# Nanobody mutations at the interface with an AsnC-family regulator

A helical glutamate, lying beside a pair of alanines and a stretch of accessible backbone, marks this site on a putative AsnC-family transcriptional regulator from Gammaproteobacteria. The binder is a nanobody (VHH). All structures and outcomes are computed rather than measured, with each effect drawn from a comparison of predicted interfaces.

Target sequence: MDKFDQAIIDALVANSRRSIASIGEDIGLSRTAVNDRIQRLKDSGVILRYTIDVSSDDRTKVVVYFQLTFRPFDAKSIAPYLQGISEITRAHTLCGDTDLIVYVEAESMTRVSQIRELFAALPDLDKLQTFSVLDTLI

Starting nanobody: EVQLVESGGGLVQPGRSLTLSCAASGFAFSEQAMGWYRQAPGKQRELVAAIGGTATYYADSVKGRFTISRDNAKNSIYLQMNSLRPEDTALYYCAAWIDSEQKRYWGQGTQVTVSS

In silico complex, binder last:
């Protein structure tokens, strides 16, 4: 990854709808060079996907965090279970008392309850807490 | 006092079926997540199937062959095991997660052996 690749990534992070031409003008590369670099970044897995953020006021989805603690904790053994739940958009291991925090957007509280039941079955689970999101400030 | 008692294990030939049963007592059965786990010699215990109030989960290795079910009137869960393979040989445990205690309770296990 060189300075041009990083500049392309930074431009797309700021606004992923920027034209190839405008990115090229900013960083001093041709359209072809920028496009070839973007394709290489996608093929190599550096660029994963493009998404949008939608206001929570306009959504019908329910948003929760799950905090999980395991004894013992093995992130590699847990990851496959998480990958089977499409409503998980972020999942992180943490330092401290909580091993894993999982962010879920689901269609209903019923679906949240189902996901919670799946977590309750995870091997070596020691603690499971659910936090409903009341409001999104930023 | 939470108690979980498994039954139905045994020796079977490959391709045959078994049904495991787990009778539970000492907690509010209908609201607790329960599951079947297995441990082969020298391996870690793994989740095979789980059932909550409305949802089920199956490990990829058993999906389509095993079915978990729940009978709240009998305080029992079941594991129907079809098309058994030698790789399914293990000690099978029933377990319940008691949410108010944040604790899992285990049965003593029932042996399933699949061999020709």
């Amino acid at each position: 990854m060189d300075k041009f690749d990083q500049a392309i990534i930074d431009a797309l992070v700021a606004n992923s709808r920027r034209s190839i031409a405008s990115i090229g003008e900013d960083i001093g590369l041709s359209r072809t060079a920028v496009n070839d670099r973007i394709q290489r970044l996608k093929d190599s897995g550096v660029i994963l996907r493009y998404t949008i953020d939608v206001s929570s006021d306009d959504r019908t989805k329910v948003v929760v965090y799950f905090q999980l603690t395991f004894r013992p904790f093995d992130a590699k053994s847990i990851a496959p279970y998480l990958q089977g739940i499409s409503e998980i958009t972020r999942a992180h291991t943490l330092c401290g008392d909580t091993d894993l925090i999982v962010y879920v957007e689901a269609e209903s509280m019923t679906r949240v309850s189902q996901i919670r039941e799946l977590f309750a079955a995870l091997p070596d689970l020691d603690k499971l807490q659910t936090f409903s999101v009341l409001d999104t400030l930023i | 006092e939470v108690q979980l008692v498994e039954s139905g294990g045994g020796l079977v030939q490959p391709g045959r079926s078994l049904t495991l049963s787990c009778a539970a007592s000492g907690f509010a059965f209908s609201e607790q997540a329960m599951g079947w786990y297995r441990q082969a010699p020298g391996k870690q215990r793994e989740l095979v199937a789980a059932i909550g109030g409305t949802a089920t989960y199956y490990a990829d290795s058993v999906k389509g062959r095993f079915t978990i079910s729940r009978d709240n009137a009998k305080n029992s869960i079941y594991l129907q095991m079809n098309s058994l393979r030698p790789e399914d040989t293990a000690l099978y445990y029933c377990a319940a997660w008691i949410d108010s205690e944040q604790k899992r309770y285990w049965g003593q296990g029932t042996q399933v052996t699949v061999s020709s």

Numbering is sequential along each chain and follows no antibody scheme. Each trial mutates the reference, meaning the best design so far.

## Trial 1: Arg104Leu

Arg104Leu is predicted to impair binding severely. In the reference, this CDR3 arginine hydrogen-bonds to the backbone of target Ala120 and Leu122 and rests against Ala121. A leucine side chain cannot donate such bonds, which may be why the variant has no reliable placement.

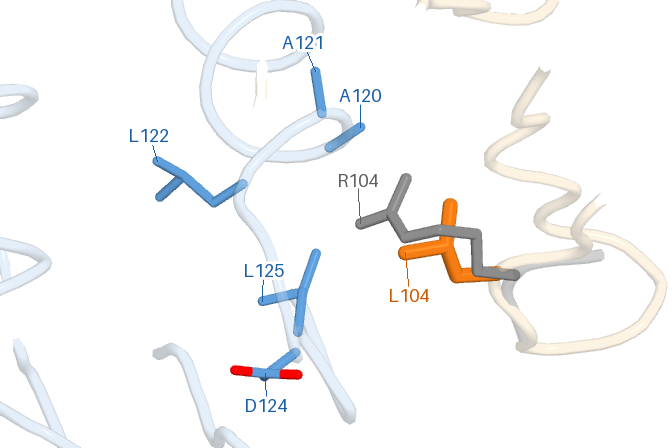
Arg104Leu overlaid on the reference pose near target Ala120, Ala121 and Leu122, with the old side chain gray, the new one orange and target residues blue. Throughout, dashed lines are the polar contacts of just the one model drawn; the text follows the consensus of the predictions, so the two can differ.

## Trial 2: Gln102Glu

Gln102Glu scores far below the reference. The CDR3 glutamine lies against target Lys127 and hydrogen-bonds to the Leu128 backbone, whereas the variant's pose is uncertain. Glutamate keeps the shape but lacks the amide donor, a loss that the nearby lysine apparently cannot offset.

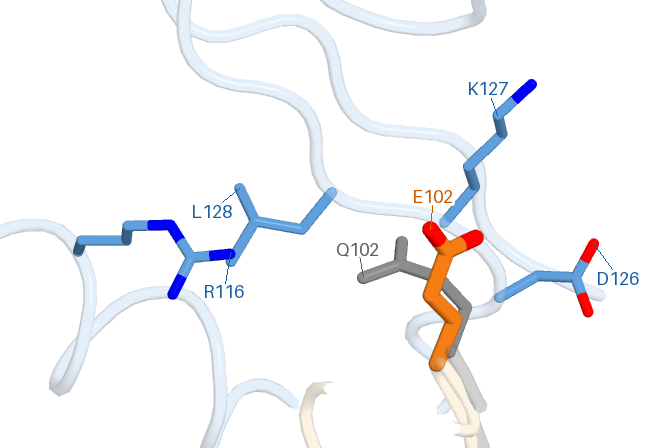
Gln102Glu overlaid on the reference pose beside target Lys127 and Leu128.

## Trial 3: Gly52Leu

Gly52Leu gives a much poorer predicted binder. This CDR2 glycine only grazes target Glu117, yet with leucine no dependable complex emerges. The position may lack room for a bulky side chain or need glycine's backbone freedom.

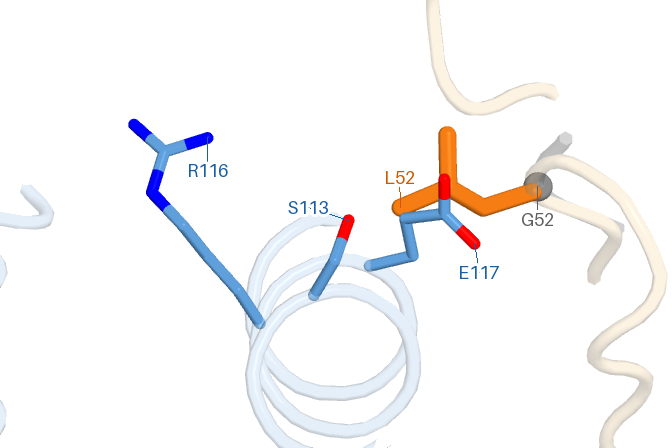
Gly52Leu overlaid on the reference pose near target Ser113, Arg116 and Glu117.

## Trial 4: Ala55Ser

Predicted affinity increases with Ala55Ser. Serine keeps this CDR2 position against target Gln114 and adds a hydrogen bond to Glu117, while framework Tyr37 gains contact with target Pro123. Pairing a hydroxyl with the carboxylate plausibly helps in this background. The mutation is carried forward.

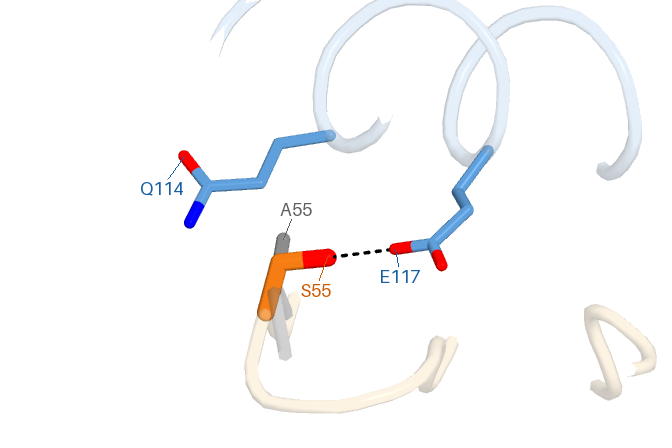
Ala55Ser with target Gln114 and Glu117.

## Trial 5: Arg104Glu

Arg104Glu scores far below the new reference. Arginine's bonds to the target backbone at Ala120 and Leu122 give way to an unresolved binding mode. Backbone carbonyls suit a positively charged donor and would probably repel a carboxylate.

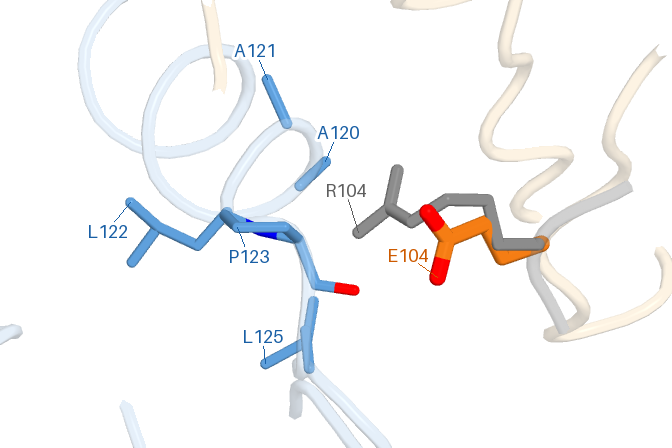
Arg104Glu overlaid on the reference pose near target Ala120, Ala121 and Leu122.

## Trial 6: Gly53Pro

Gly53Pro is predicted to improve binding. Glycine's backbone hydrogen bond to target Glu117 disappears, but the proline ring sits against that residue, and binder Thr54 gains a backbone bond to it. A less flexible CDR2 may account for the benefit. Pro53 joins Ser55 in the reference.

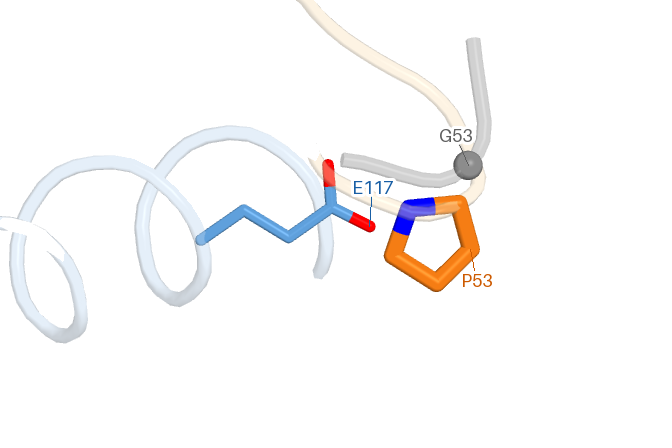
Gly53Pro beside target Glu117.

## Trial 7: Gln102Leu

With Gln102Leu, predicted affinity decreases sharply, and the nanobody cannot be placed with confidence. Leucine could in principle lie along target Lys127, but cannot reproduce glutamine's bond to the Leu128 backbone. Together with Gln102Glu, this suggests that the amide matters.

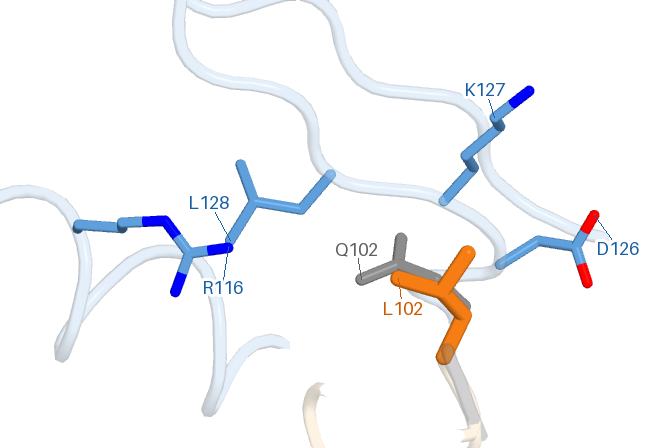
Gln102Leu overlaid on the reference pose near target Lys127 and Leu128.

## Trial 8: Tyr57Gly

Tyr57Gly yields a poorer predicted binder. The CDR2 tyrosine nestles against target Tyr81 and Leu118, whereas glycine merely brushes Leu118. Binder Gln102 also loses contact with target Lys127. Framework Tyr37 and Leu47 gain contacts with target Ala121 and Tyr81, respectively, but these seem unable to replace the aromatic ring.

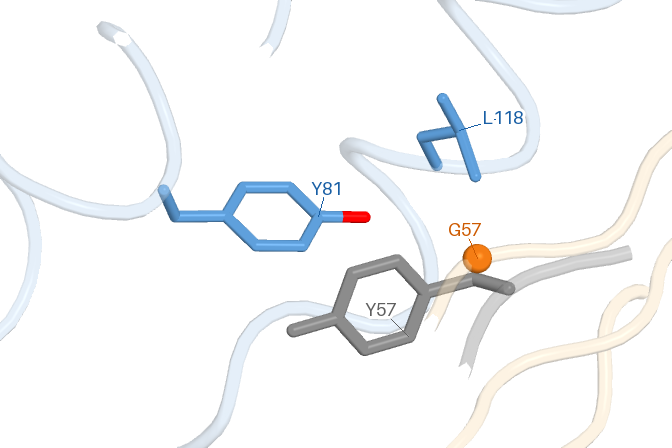
Tyr57Gly with target Tyr81 and Leu118.

## Trial 9: Trp97Leu

Trp97Leu is predicted to impair binding greatly. The CDR3 tryptophan spans target Ala120, Leu125 and Asp126, while the variant finds no convincing pose. Leucine is also hydrophobic, so the broad, flat indole is probably what suits this surface.

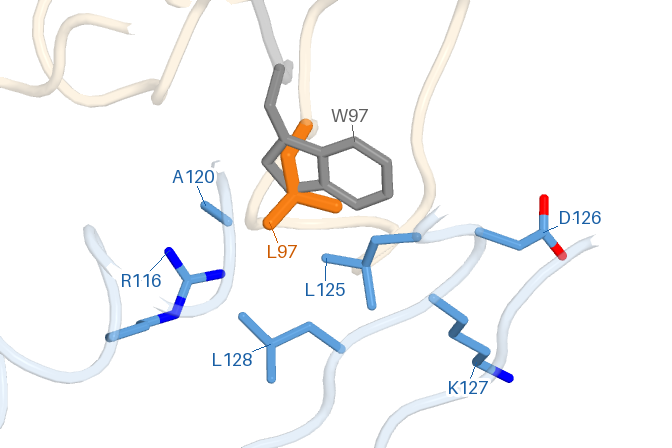
Trp97Leu near target Ala120, Leu125 and Asp126.

## Trial 10: Arg104Tyr

Arg104Tyr scores far below the reference and leaves the complex poorly defined. Tyrosine can donate a hydrogen bond, but its neutral hydroxyl seems a poor substitute for a guanidinium bridging the target backbone at Ala120 and Leu122.

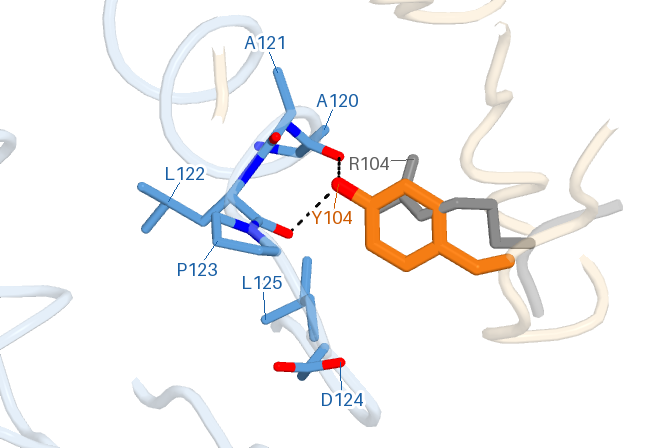
Arg104Tyr near target Ala120, Ala121 and Leu122.

## Trial 11: Ala33Val

Ala33Val produces a better predicted binder. The CDR1 alanine hardly reaches target Glu117 and Ala120, whereas valine fits against both and against Ala121. Its extra methyl groups appear to fill a small gap, outweighing a lost backbone bond between binder Thr54 and target Gln114. Val33 enters the reference.

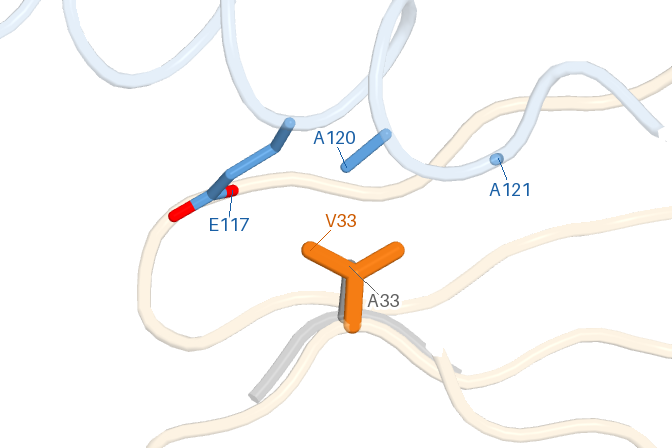
Ala33Val with target Glu117, Ala120 and Ala121.

## Trial 12: Val33Tyr

Predicted affinity decreases steeply with Val33Tyr. Tyrosine still meets target Glu117 and Ala120 and adds a hydrogen bond to Arg116, but both it and binder Arg104 lack the earlier contact with target Ala121. The ring is probably too large for the space that valine fills.

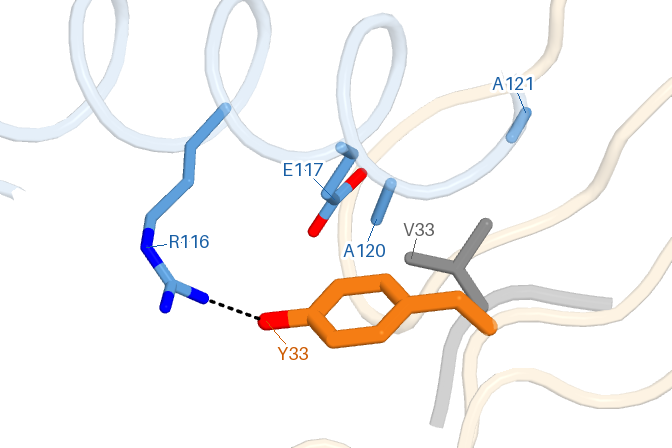
Val33Tyr with target Arg116, Glu117, Ala120 and Ala121.

## Trial 13: Trp97Asn

Trp97Asn scores below the reference. Asparagine trades tryptophan's coverage of target Ala120, Leu125 and Asp126 for a hydrogen bond to the Ala120 backbone. Binder Val33 loses target Ala121, while binder Leu47 gains target Tyr81. The new bond seems to compensate only partly for the missing ring.

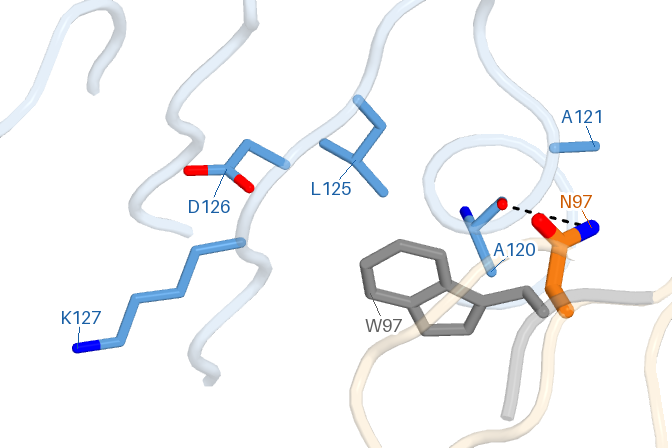
Trp97Asn near target Ala120, Leu125 and Asp126.

## Trial 14: Ser55Ala

Ser55Ala leaves predicted binding essentially unchanged. Alanine loses the side-chain bond to target Glu117 but keeps a backbone bond to it and the contact with Gln114. The hydroxyl may matter less than in trial 4 because binder Thr54 and the backbone at position 55 now also hold the glutamate. The reference keeps Ser55.

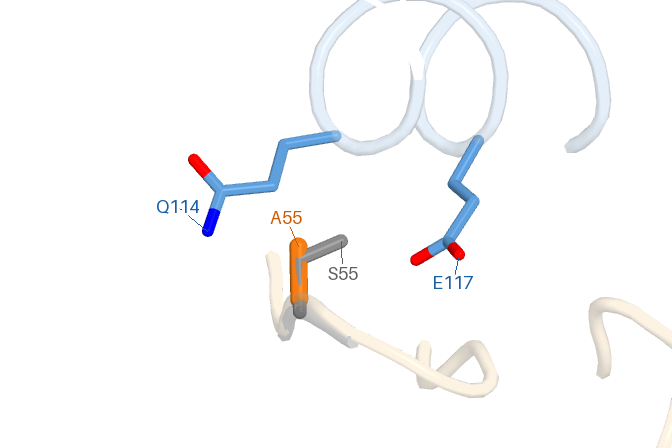
Ser55Ala with target Gln114 and Glu117.

## Trial 15: Pro53Ala

Pro53Ala scores about level with the reference. The ring's contact with target Glu117 is exchanged for a backbone hydrogen bond like the one glycine makes. Both alanine and proline restrict the backbone more than glycine does, which could explain their similar standing. Pro53 stays.

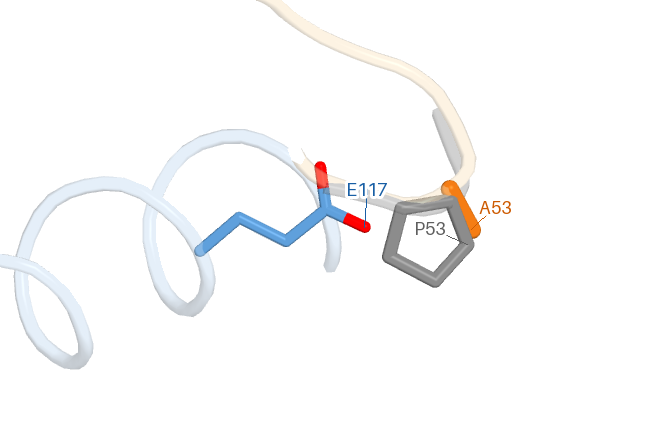
Pro53Ala beside target Glu117.

## Trial 16: Thr54Phe

Thr54Phe has little effect on predicted affinity. Phenylalanine gives up threonine's side-chain bond to target Glu117, but lies against Ser113 and Glu117, and its backbone bonds to Gln114 as well as Glu117. Binder Pro53 loses its contact with the glutamate. Gains and losses appear to cancel, and Thr54 is retained.

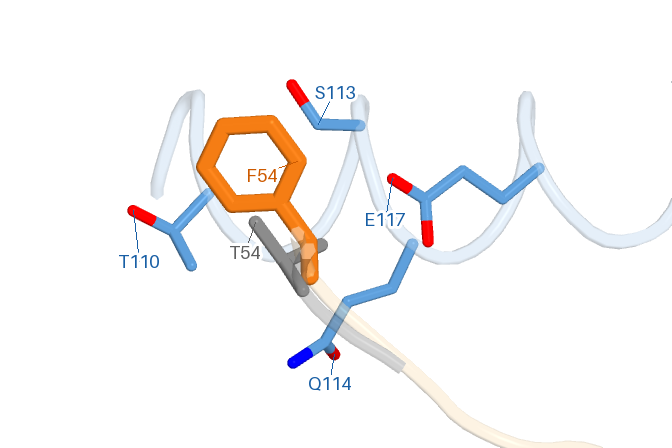
Thr54Phe with target Ser113, Gln114 and Glu117.

## Trial 17: Thr54Pro

Thr54Pro makes a far poorer predicted binder, with no trustworthy pose. Threonine bonds to target Glu117 through both backbone and side chain, and proline has neither donor. Since phenylalanine is tolerated, the likelier cause is the missing backbone NH or a distorted loop.

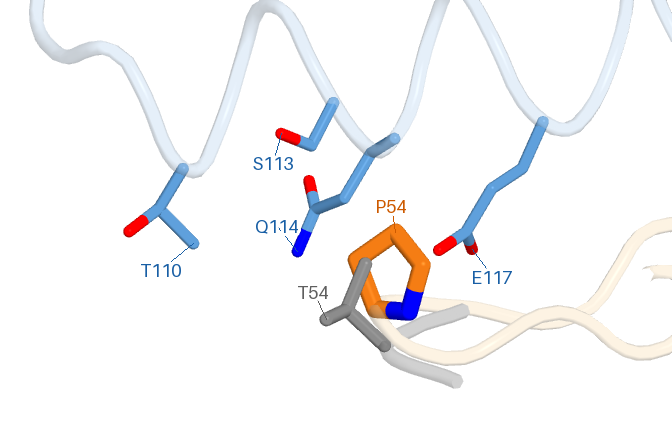
Thr54Pro overlaid on the reference pose near target Ser113, Gln114 and Glu117.

## Final design: Ala33Val, Gly53Pro and Ala55Ser

The best design carries these three mutations, scores far above the starting nanobody and has a confidently predicted interface.

Final sequence: EVQLVESGGGLVQPGRSLTLSCAASGFAFSEQVMGWYRQAPGKQRELVAAIGPTSTYYADSVKGRFTISRDNAKNSIYLQMNSLRPEDTALYYCAAWIDSEQKRYWGQGTQVTVSS

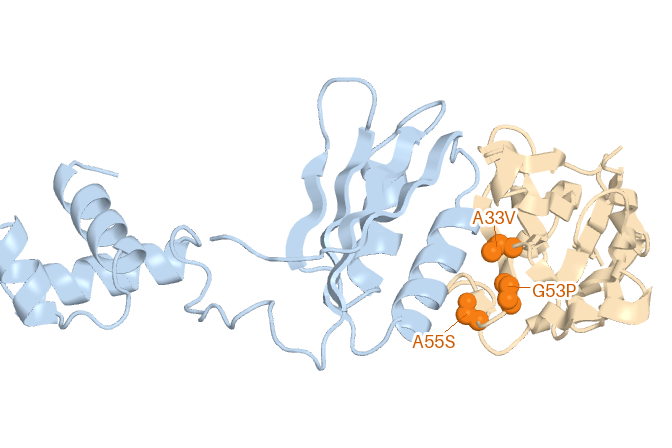
The final complex, with the target pale blue, the binder pale orange and the side chains from Ala33Val, Gly53Pro and Ala55Ser as orange spheres.

## What the predictions favor

In CDR3, the predictions favor hydrogen-bond donors facing the target backbone: Arg104 at Ala120 and Leu122, and Gln102 at Leu128. They also favor the large aromatic Trp97 across target Ala120, Leu125 and Asp126. Binder Asp99 forms a salt bridge with target Arg116, and framework Tyr37 and Leu47 meet target Ala121, although these binder positions are untested.

Around target Glu117, the preferred CDR2 has glycine at 52, proline or alanine at 53 and a free backbone NH at 54. Serine at 55 helps in the starting loop, though alanine matches it in the later one. Nonpolar contact is best supplied by binder Tyr57 against target Tyr81 and Leu118, and by the compact Val33 against target Ala120 and Ala121.

The changes to avoid in the binder are bulk at 52, a large ring at 33, proline at 54, loss of the rings at 57 and 97, and replacement of the donors at 102 and 104.